Scientist: How does a helical minibinder grip a surface that mixes exposed hydrophobic strand residues with long, charged side chains? The target is a MarR family transcriptional regulator from Aquaspirillaceae.

Target sequence: MPAALPPNALNDPISLMYFAYRAFTGKPDELLAERGLARVHHRILHFVGKNPGLSVNALLRILDVSKQAVNAPLRHLQEQGLIVATLARHDRRVKELRLTESGQVLLQQLSENQLRMMAAVTHELGEADMAAWWRVTTQFARFAVGNN

Starting binder: GLEEIFEEAFELTKEYEKVYEEAYKLIFKNPNHPLAKKLKEKMRALIKAADALVDLVEDGEIDEGLFEEIKEEVKKHLEEVKEVYEELKEAVSQ

The two are predicted to dock like this:
């Protein structure tokens, strides 16, 4: 049995965000570990899956990381048959990425648990509360992408 | 010229992409087969050669001699992968 949370563990916004994140990533982390993969691989799979043909440079901007931070994880995904890199048709000097069928299956498996958690929370709290959550969460996300 | 190099590289990476997908489909269906292990090792060599090709083209200042060398390495590894792929395909379709 996991260790019990201390009293009031969910009574401040910093702890609340941490525990929500831990819950959201728990099952995907287990699946990733079974394949020798980590959260960085999950992030690559997710954003490439949402944006087929995403350039490597665009991926770096989305993840806010250096090319060096992505090179080894990207090669690892290629060597597991999950992502393929090719040249873009419109700019043949651009390296672009696409999930394979196996990569799409894995991404679906990683997302399934998270989507079920979202559905369970929506069932308990209702659509209005989830809409408010979307608005609030969007404002937090803008600090990461929109305040340059 | 340079445009011909870009076209050749592009076409070769499209062939590579097709081979990549087919090879891994067969590997995943037969993960413990000795020929699947061999195919995976040939795929690692092909991936390395294909990355070198893409990186050379992405750099933009292309040494034509180096391009021809890398192109031939990719073609060599494509052929090796195709050979093992067909061997595995035959072995598992008994």
């Amino acid at each position: 049995m996991p260790a019990a949370l201390p009293p009031n563990a969910l009574n401040d916004p910093i702890s609340l965000m941490y525990f929500a994140y831990r819950a959201f990533t728990g099952k995907p982390d287990e699946l990733l570990a079974e394949r020798g993969l980590a959260r960085v691989h999950h992030r690559i799979l997710h954003f490439v899956g949402k944006n087929p043909g995403l350039s490597v440079n665009a991926l770096l901007r989305i993840l806010d990381v250096s090319k060096q931070a992505v090179n080894a994880p990207l090669r690892h995904l290629q060597e597991q048959g999950l992502i393929v890199a090719t040249l873009a048709r419109h700019d043949r000097r651009v390296k672009e990425l696409r999930l394979t069928e196996s990569g799409q299956v894995l991404l679906q498996q990683l997302s399934e648990n998270q989507l079920r958690m979202m559905a369970a929370v929506t069932h308990e709290l209702g659509e209005a509360d989830m809409a408010a959550w979307w608005r609030v969460t969007t404002q937090f996300a803008r600090f990461a992408v929109g305040n340059n | 010229g340079l445009e011909e190099i870009f076209e050749e590289a592009f076409e070769l990476t499209k062939e590579y992409e097709k081979v990549y997908e087919e090879a891994y489909k067969l590997i995943f269906k037969n993960p413990n087969h000795p020929l699947a292990k061999k195919l995976k090792e040939k795929m690692r060599a092909l991936i390395k050669a294909a990355d070198a090709l893409v990186d050379l083209v992405e750099d933009g200042e292309i040494d034509e001699g180096l391009f021809e060398e890398i192109k031939e390495e990719v073609k060599k590894h494509l052929e090796e992968v195709k050979e093992v792929y067909e061997e595995l395909k035959e072995a598992v379709s008994q």

Colleague: It has to cover the nonpolar patches while accommodating the charges around them. All structures and outcomes here are computed predictions, untested by experiment.

Scientist: How does K40→M, in the binder's second helix, alter the interaction?

Colleague: The predicted interaction is greatly diminished. K40 only grazes target E79, yet with methionine no reliable complex emerges. Losing a positive charge near that acid may matter, but so faint a contact hardly explains the drop.

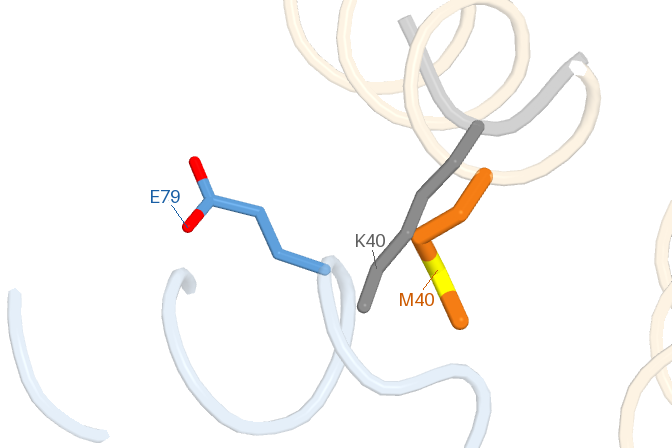
K40→M near target E79, with the old side chain gray, the new one orange and target residues blue. These views use one predicted model apiece and draw its polar contacts as dashes; the text goes by what most predictions agree on, which may be fewer bonds.

Scientist: What does D51→A, in the same helix, do to binding strength?

Colleague: Predicted strength decreases. D51 forms salt bridges with target R75 and K95 and hydrogen-bonds to Q78. Alanine makes no lasting contact, so the carboxylate probably anchors this basic patch.

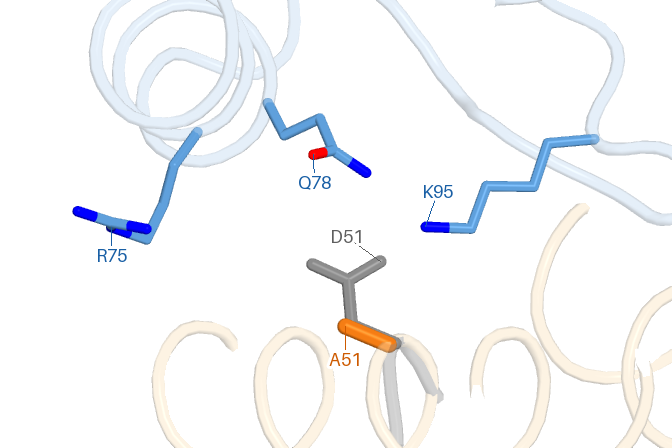
D51→A with target R75, Q78 and K95.

Scientist: Is I47→H expected to keep, gain or lose binding?

Colleague: It is expected to lose a great deal. I47, also in the second helix, rests against target Q78 and E79. Histidine yields no credible bound arrangement, perhaps because a flat, polar ring fits poorly there.

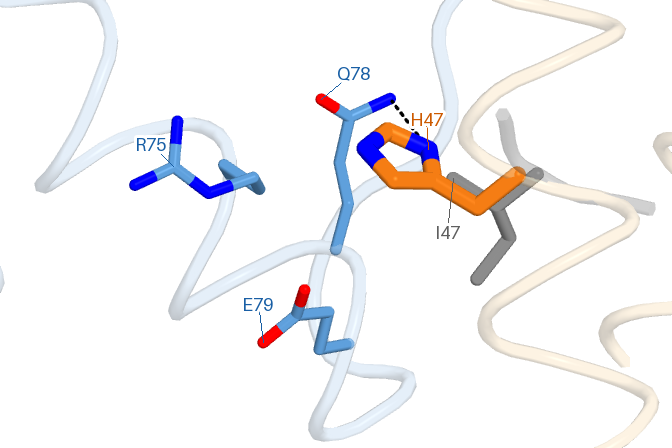
I47→H with target R75, Q78 and E79.

Scientist: Consider E7→S, in the first helix. Does it raise, lower or preserve binding?

Colleague: It raises predicted binding, and this becomes the working design. E7 pairs with target R92, which serine only brushes. Binder K25 also loses its salt bridge to target E101, and binder E58 its contact with R93. Those losses don't explain the gain.

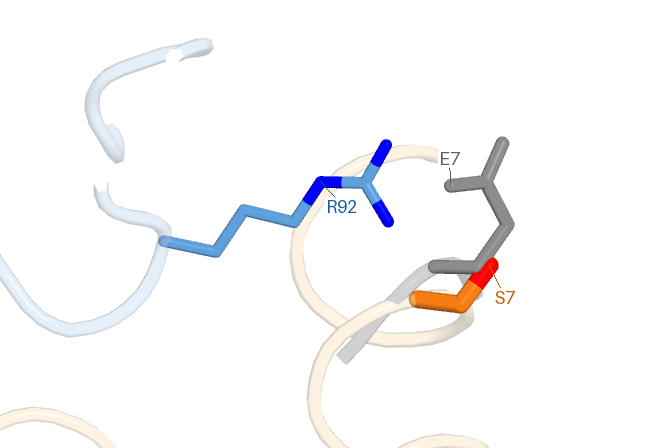
E7→S with target R92.

Scientist: Does E17→R show enhanced affinity over the working design?

Colleague: No, predicted affinity is diminished. Both side chains reach from the first helix to target V84 and T86, but glutamate pairs with R98, whereas arginine puts positive charge beside it. Binder E21 loses its bridge to R98 too. Repulsion is the likely cause.

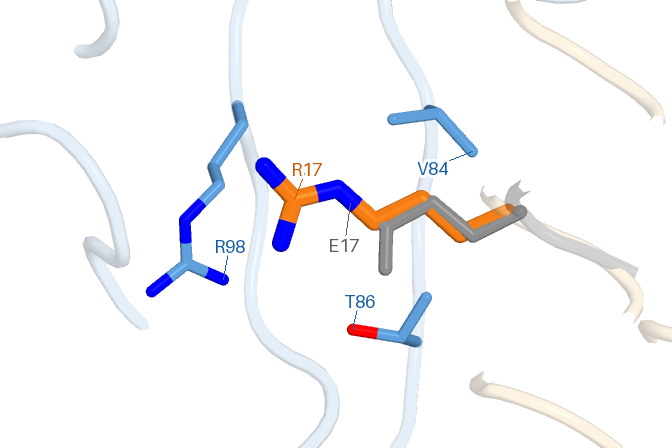
E17→R with target V84, T86 and R98.

Scientist: How does V57→Y, late in the second helix, change the interaction?

Colleague: The modelled interaction weakens. Valine touches target L87 and R93, while tyrosine touches L87 and R92. The binder's F6 and F10 contacts shift, and its D51 loses the hydrogen bond to Q78, suggesting that the bulky ring disturbs the wider fit.

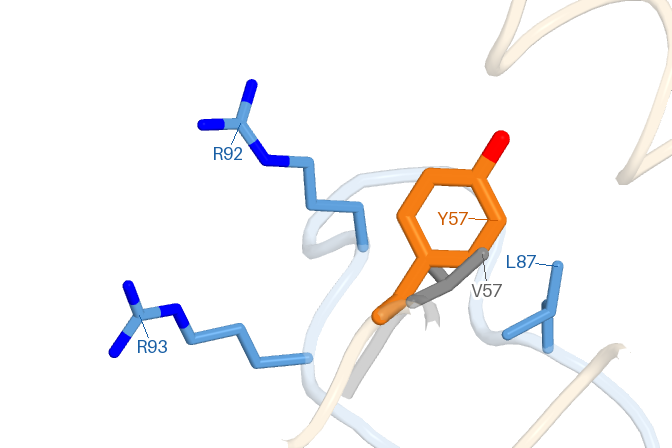
V57→Y with target L87, R92 and R93.

Scientist: What is the impact of Y20→T, in the first helix?

Colleague: Predicted binding strength falls sharply, with no dependable docking. Y20 hydrogen-bonds to the backbone of target Q78 and I83 and nestles against them, G81, V84 and T100. Threonine has a hydroxyl but presumably lacks the reach.

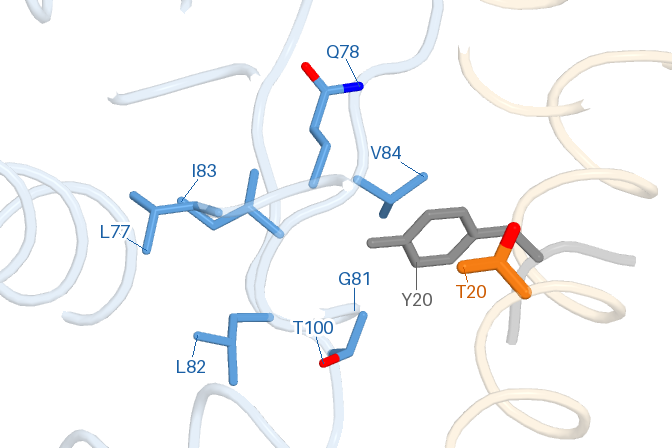
Y20→T with target residues including Q78, G81, I83, V84 and T100.

Scientist: Would Y20→A keep, gain or lose binding?

Colleague: It is predicted to lose heavily, again without a convincing complex. Alanine offers neither ring nor hydroxyl. Both swaps suggest this spot needs tyrosine's size, though neither separates its packing from its hydrogen bonding.

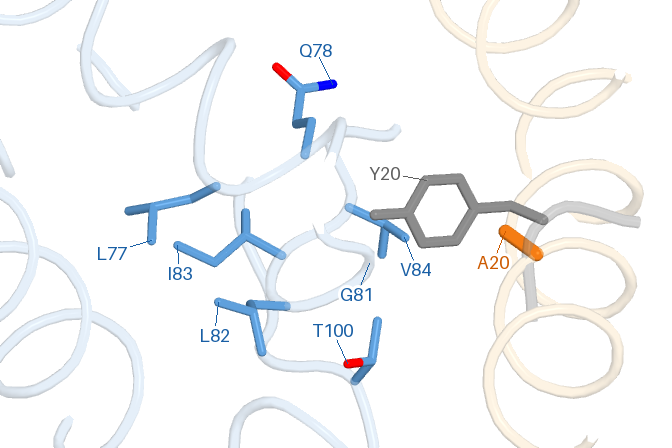
Y20→A with target residues including Q78, G81, I83, V84 and T100.

Scientist: Take F10→Y, also in the first helix. Is binding raised, lowered or preserved?

Colleague: It is roughly preserved in the prediction, so the working design retains F10. Either ring lies against target L87, A88, R89 and R92, and the added hydroxyl finds no evident partner.

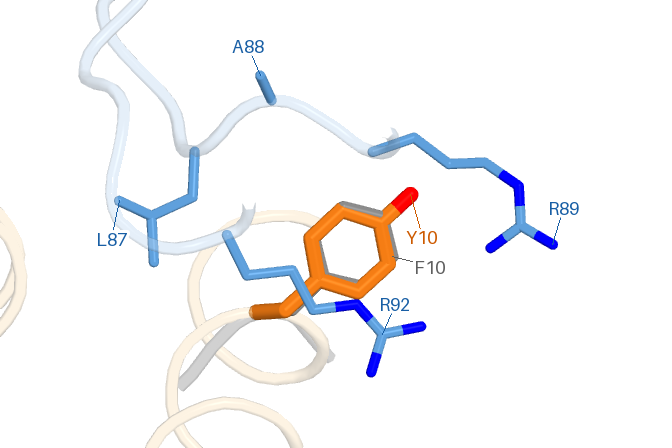
F10→Y with target L87, A88, R89 and R92.

Scientist: Does I47→L enhance affinity?

Colleague: No, predicted affinity is far lower. Isoleucine's fit against target Q78 and E79 gives way to no trustworthy placement at all. Leucine is just as large and hydrophobic, so, taken with histidine, this suggests that isoleucine's particular shape matters.

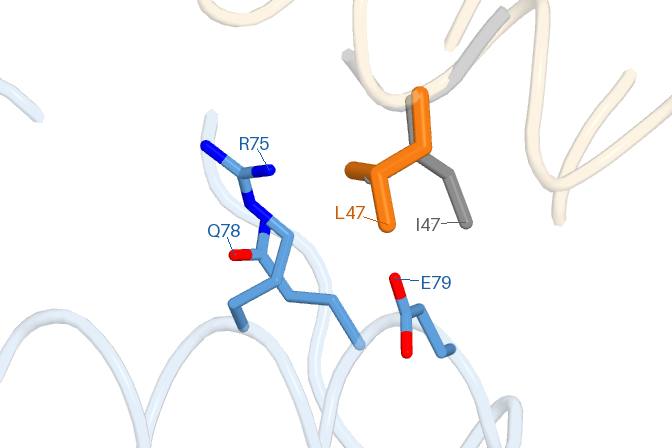
I47→L with target R75, Q78 and E79.

Scientist: How does F6→K, early in the first helix, affect the interaction?

Colleague: The computed interaction is diminished. Lysine leans on target R93 as phenylalanine does, but brings a like charge close. That repulsion probably outweighs a new hydrogen bond from binder S7 to target R92.

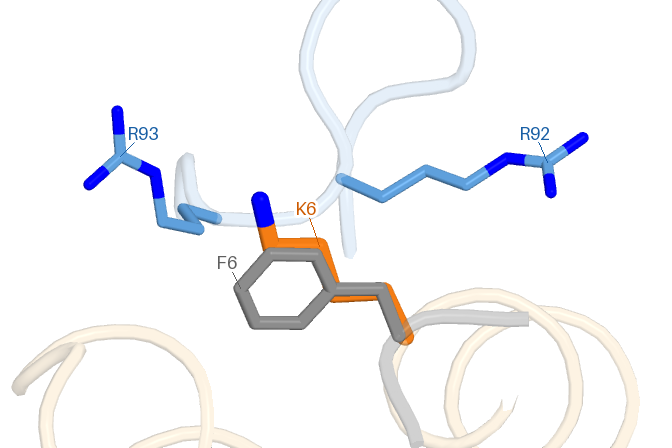
F6→K with target R92 and R93.

Scientist: What does E58→Q, at the end of the second helix, do to binding strength?

Colleague: Predicted strength decreases. Glutamine contacts target R93 and hydrogen-bonds to its backbone, but gives up glutamate's salt bridge to K67. Binder D55 also loses its pairing with K95, and binder V57 leaves L87. The negative charge seems to help seat this end.

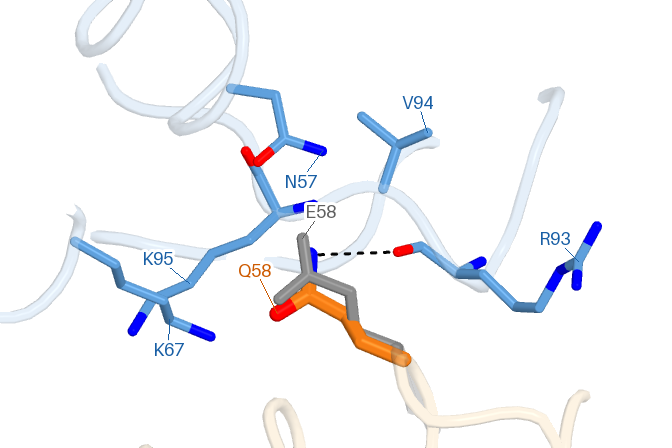
E58→Q with target residues including K67, R93 and K95.

Scientist: Is F6→L likely to keep, gain or lose binding?

Colleague: It is predicted to gain, and leucine joins S7 in the working design. Contact with target R93 persists, and the backbone of binder V57, D59 and G60 now hydrogen-bonds to that arginine. A smaller, uncharged neighbor may let R93 settle there.

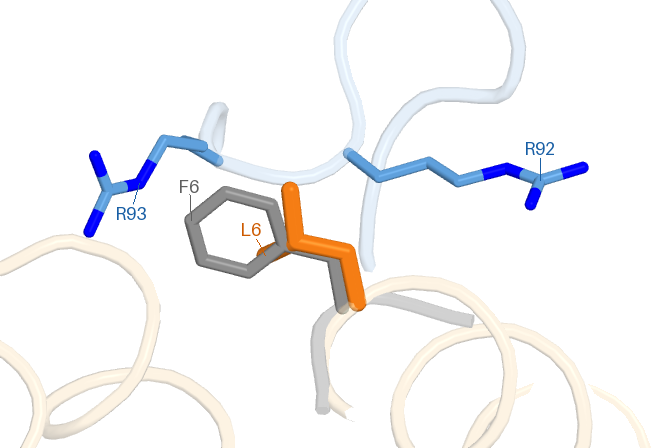
F6→L with target R92 and R93.

Scientist: Consider V54→M, in the second helix. Which way does binding move?

Colleague: Predicted binding rises, and the swap is carried forward. Valine touches target L87 and K95, and methionine keeps both while adding A85 and T86. Its longer, flexible chain probably covers the strand more fully.

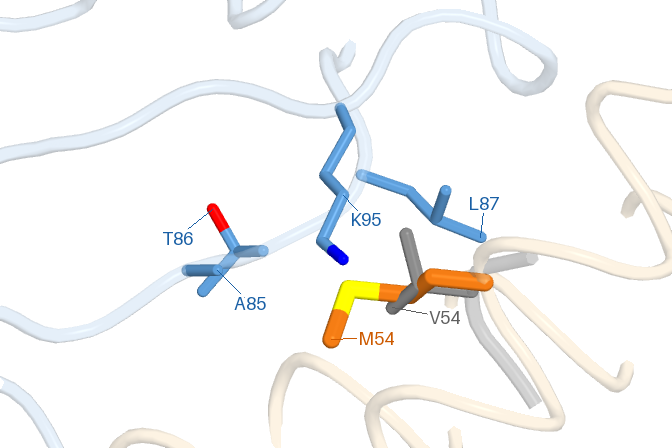
V54→M with target A85, T86, L87 and K95.

Scientist: Does D59→E, in the loop after that helix, enhance affinity?

Colleague: No, predicted affinity is comparable, so D59 stays. Either residue hydrogen-bonds to target R93 through its own backbone, which probably makes side-chain length unimportant.

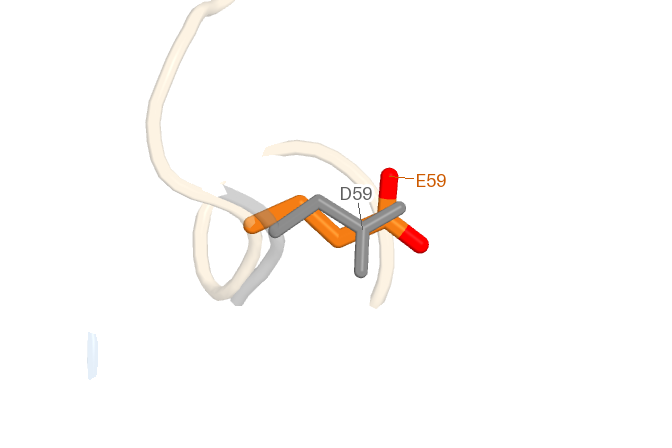
D59→E, with no target residue near enough to be drawn.

Scientist: Which design is best overall?

Colleague: The one with F6→L+E7→S+V54→M. It is predicted to bind far better than the start, with a confidently modelled interface.

Final binder: GLEEILSEAFELTKEYEKVYEEAYKLIFKNPNHPLAKKLKEKMRALIKAADALMDLVEDGEIDEGLFEEIKEEVKKHLEEVKEVYEELKEAVSQ

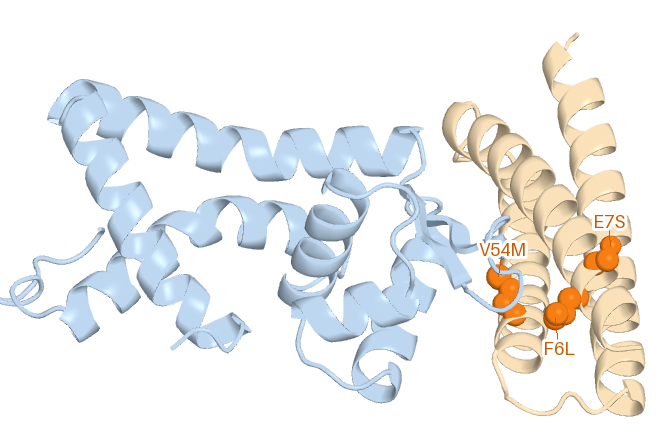
The final complex, with the target pale blue, the binder pale orange and the changed side chains as orange spheres.

Scientist: So what does this target want from a binder?

Colleague: The predictions favor Y20 and I47 around target Q78, with K40 retained near E79. They favor acids facing the target's basic residues: binder E17 at R98, D51 at R75 and K95, and E58 at K67. Around target L87, they favor methionine at binder position 54, compact valine at 57 and an aromatic ring at 10. By the loop carrying target R92 and R93, leucine at 6 and serine at 7 fare best, so not every salt bridge is worth keeping. They disfavor positive charge at 6 or 17, neutralizing 51 or 58, a bulky ring at 57, shrinking Y20, and even a conservative swap at I47.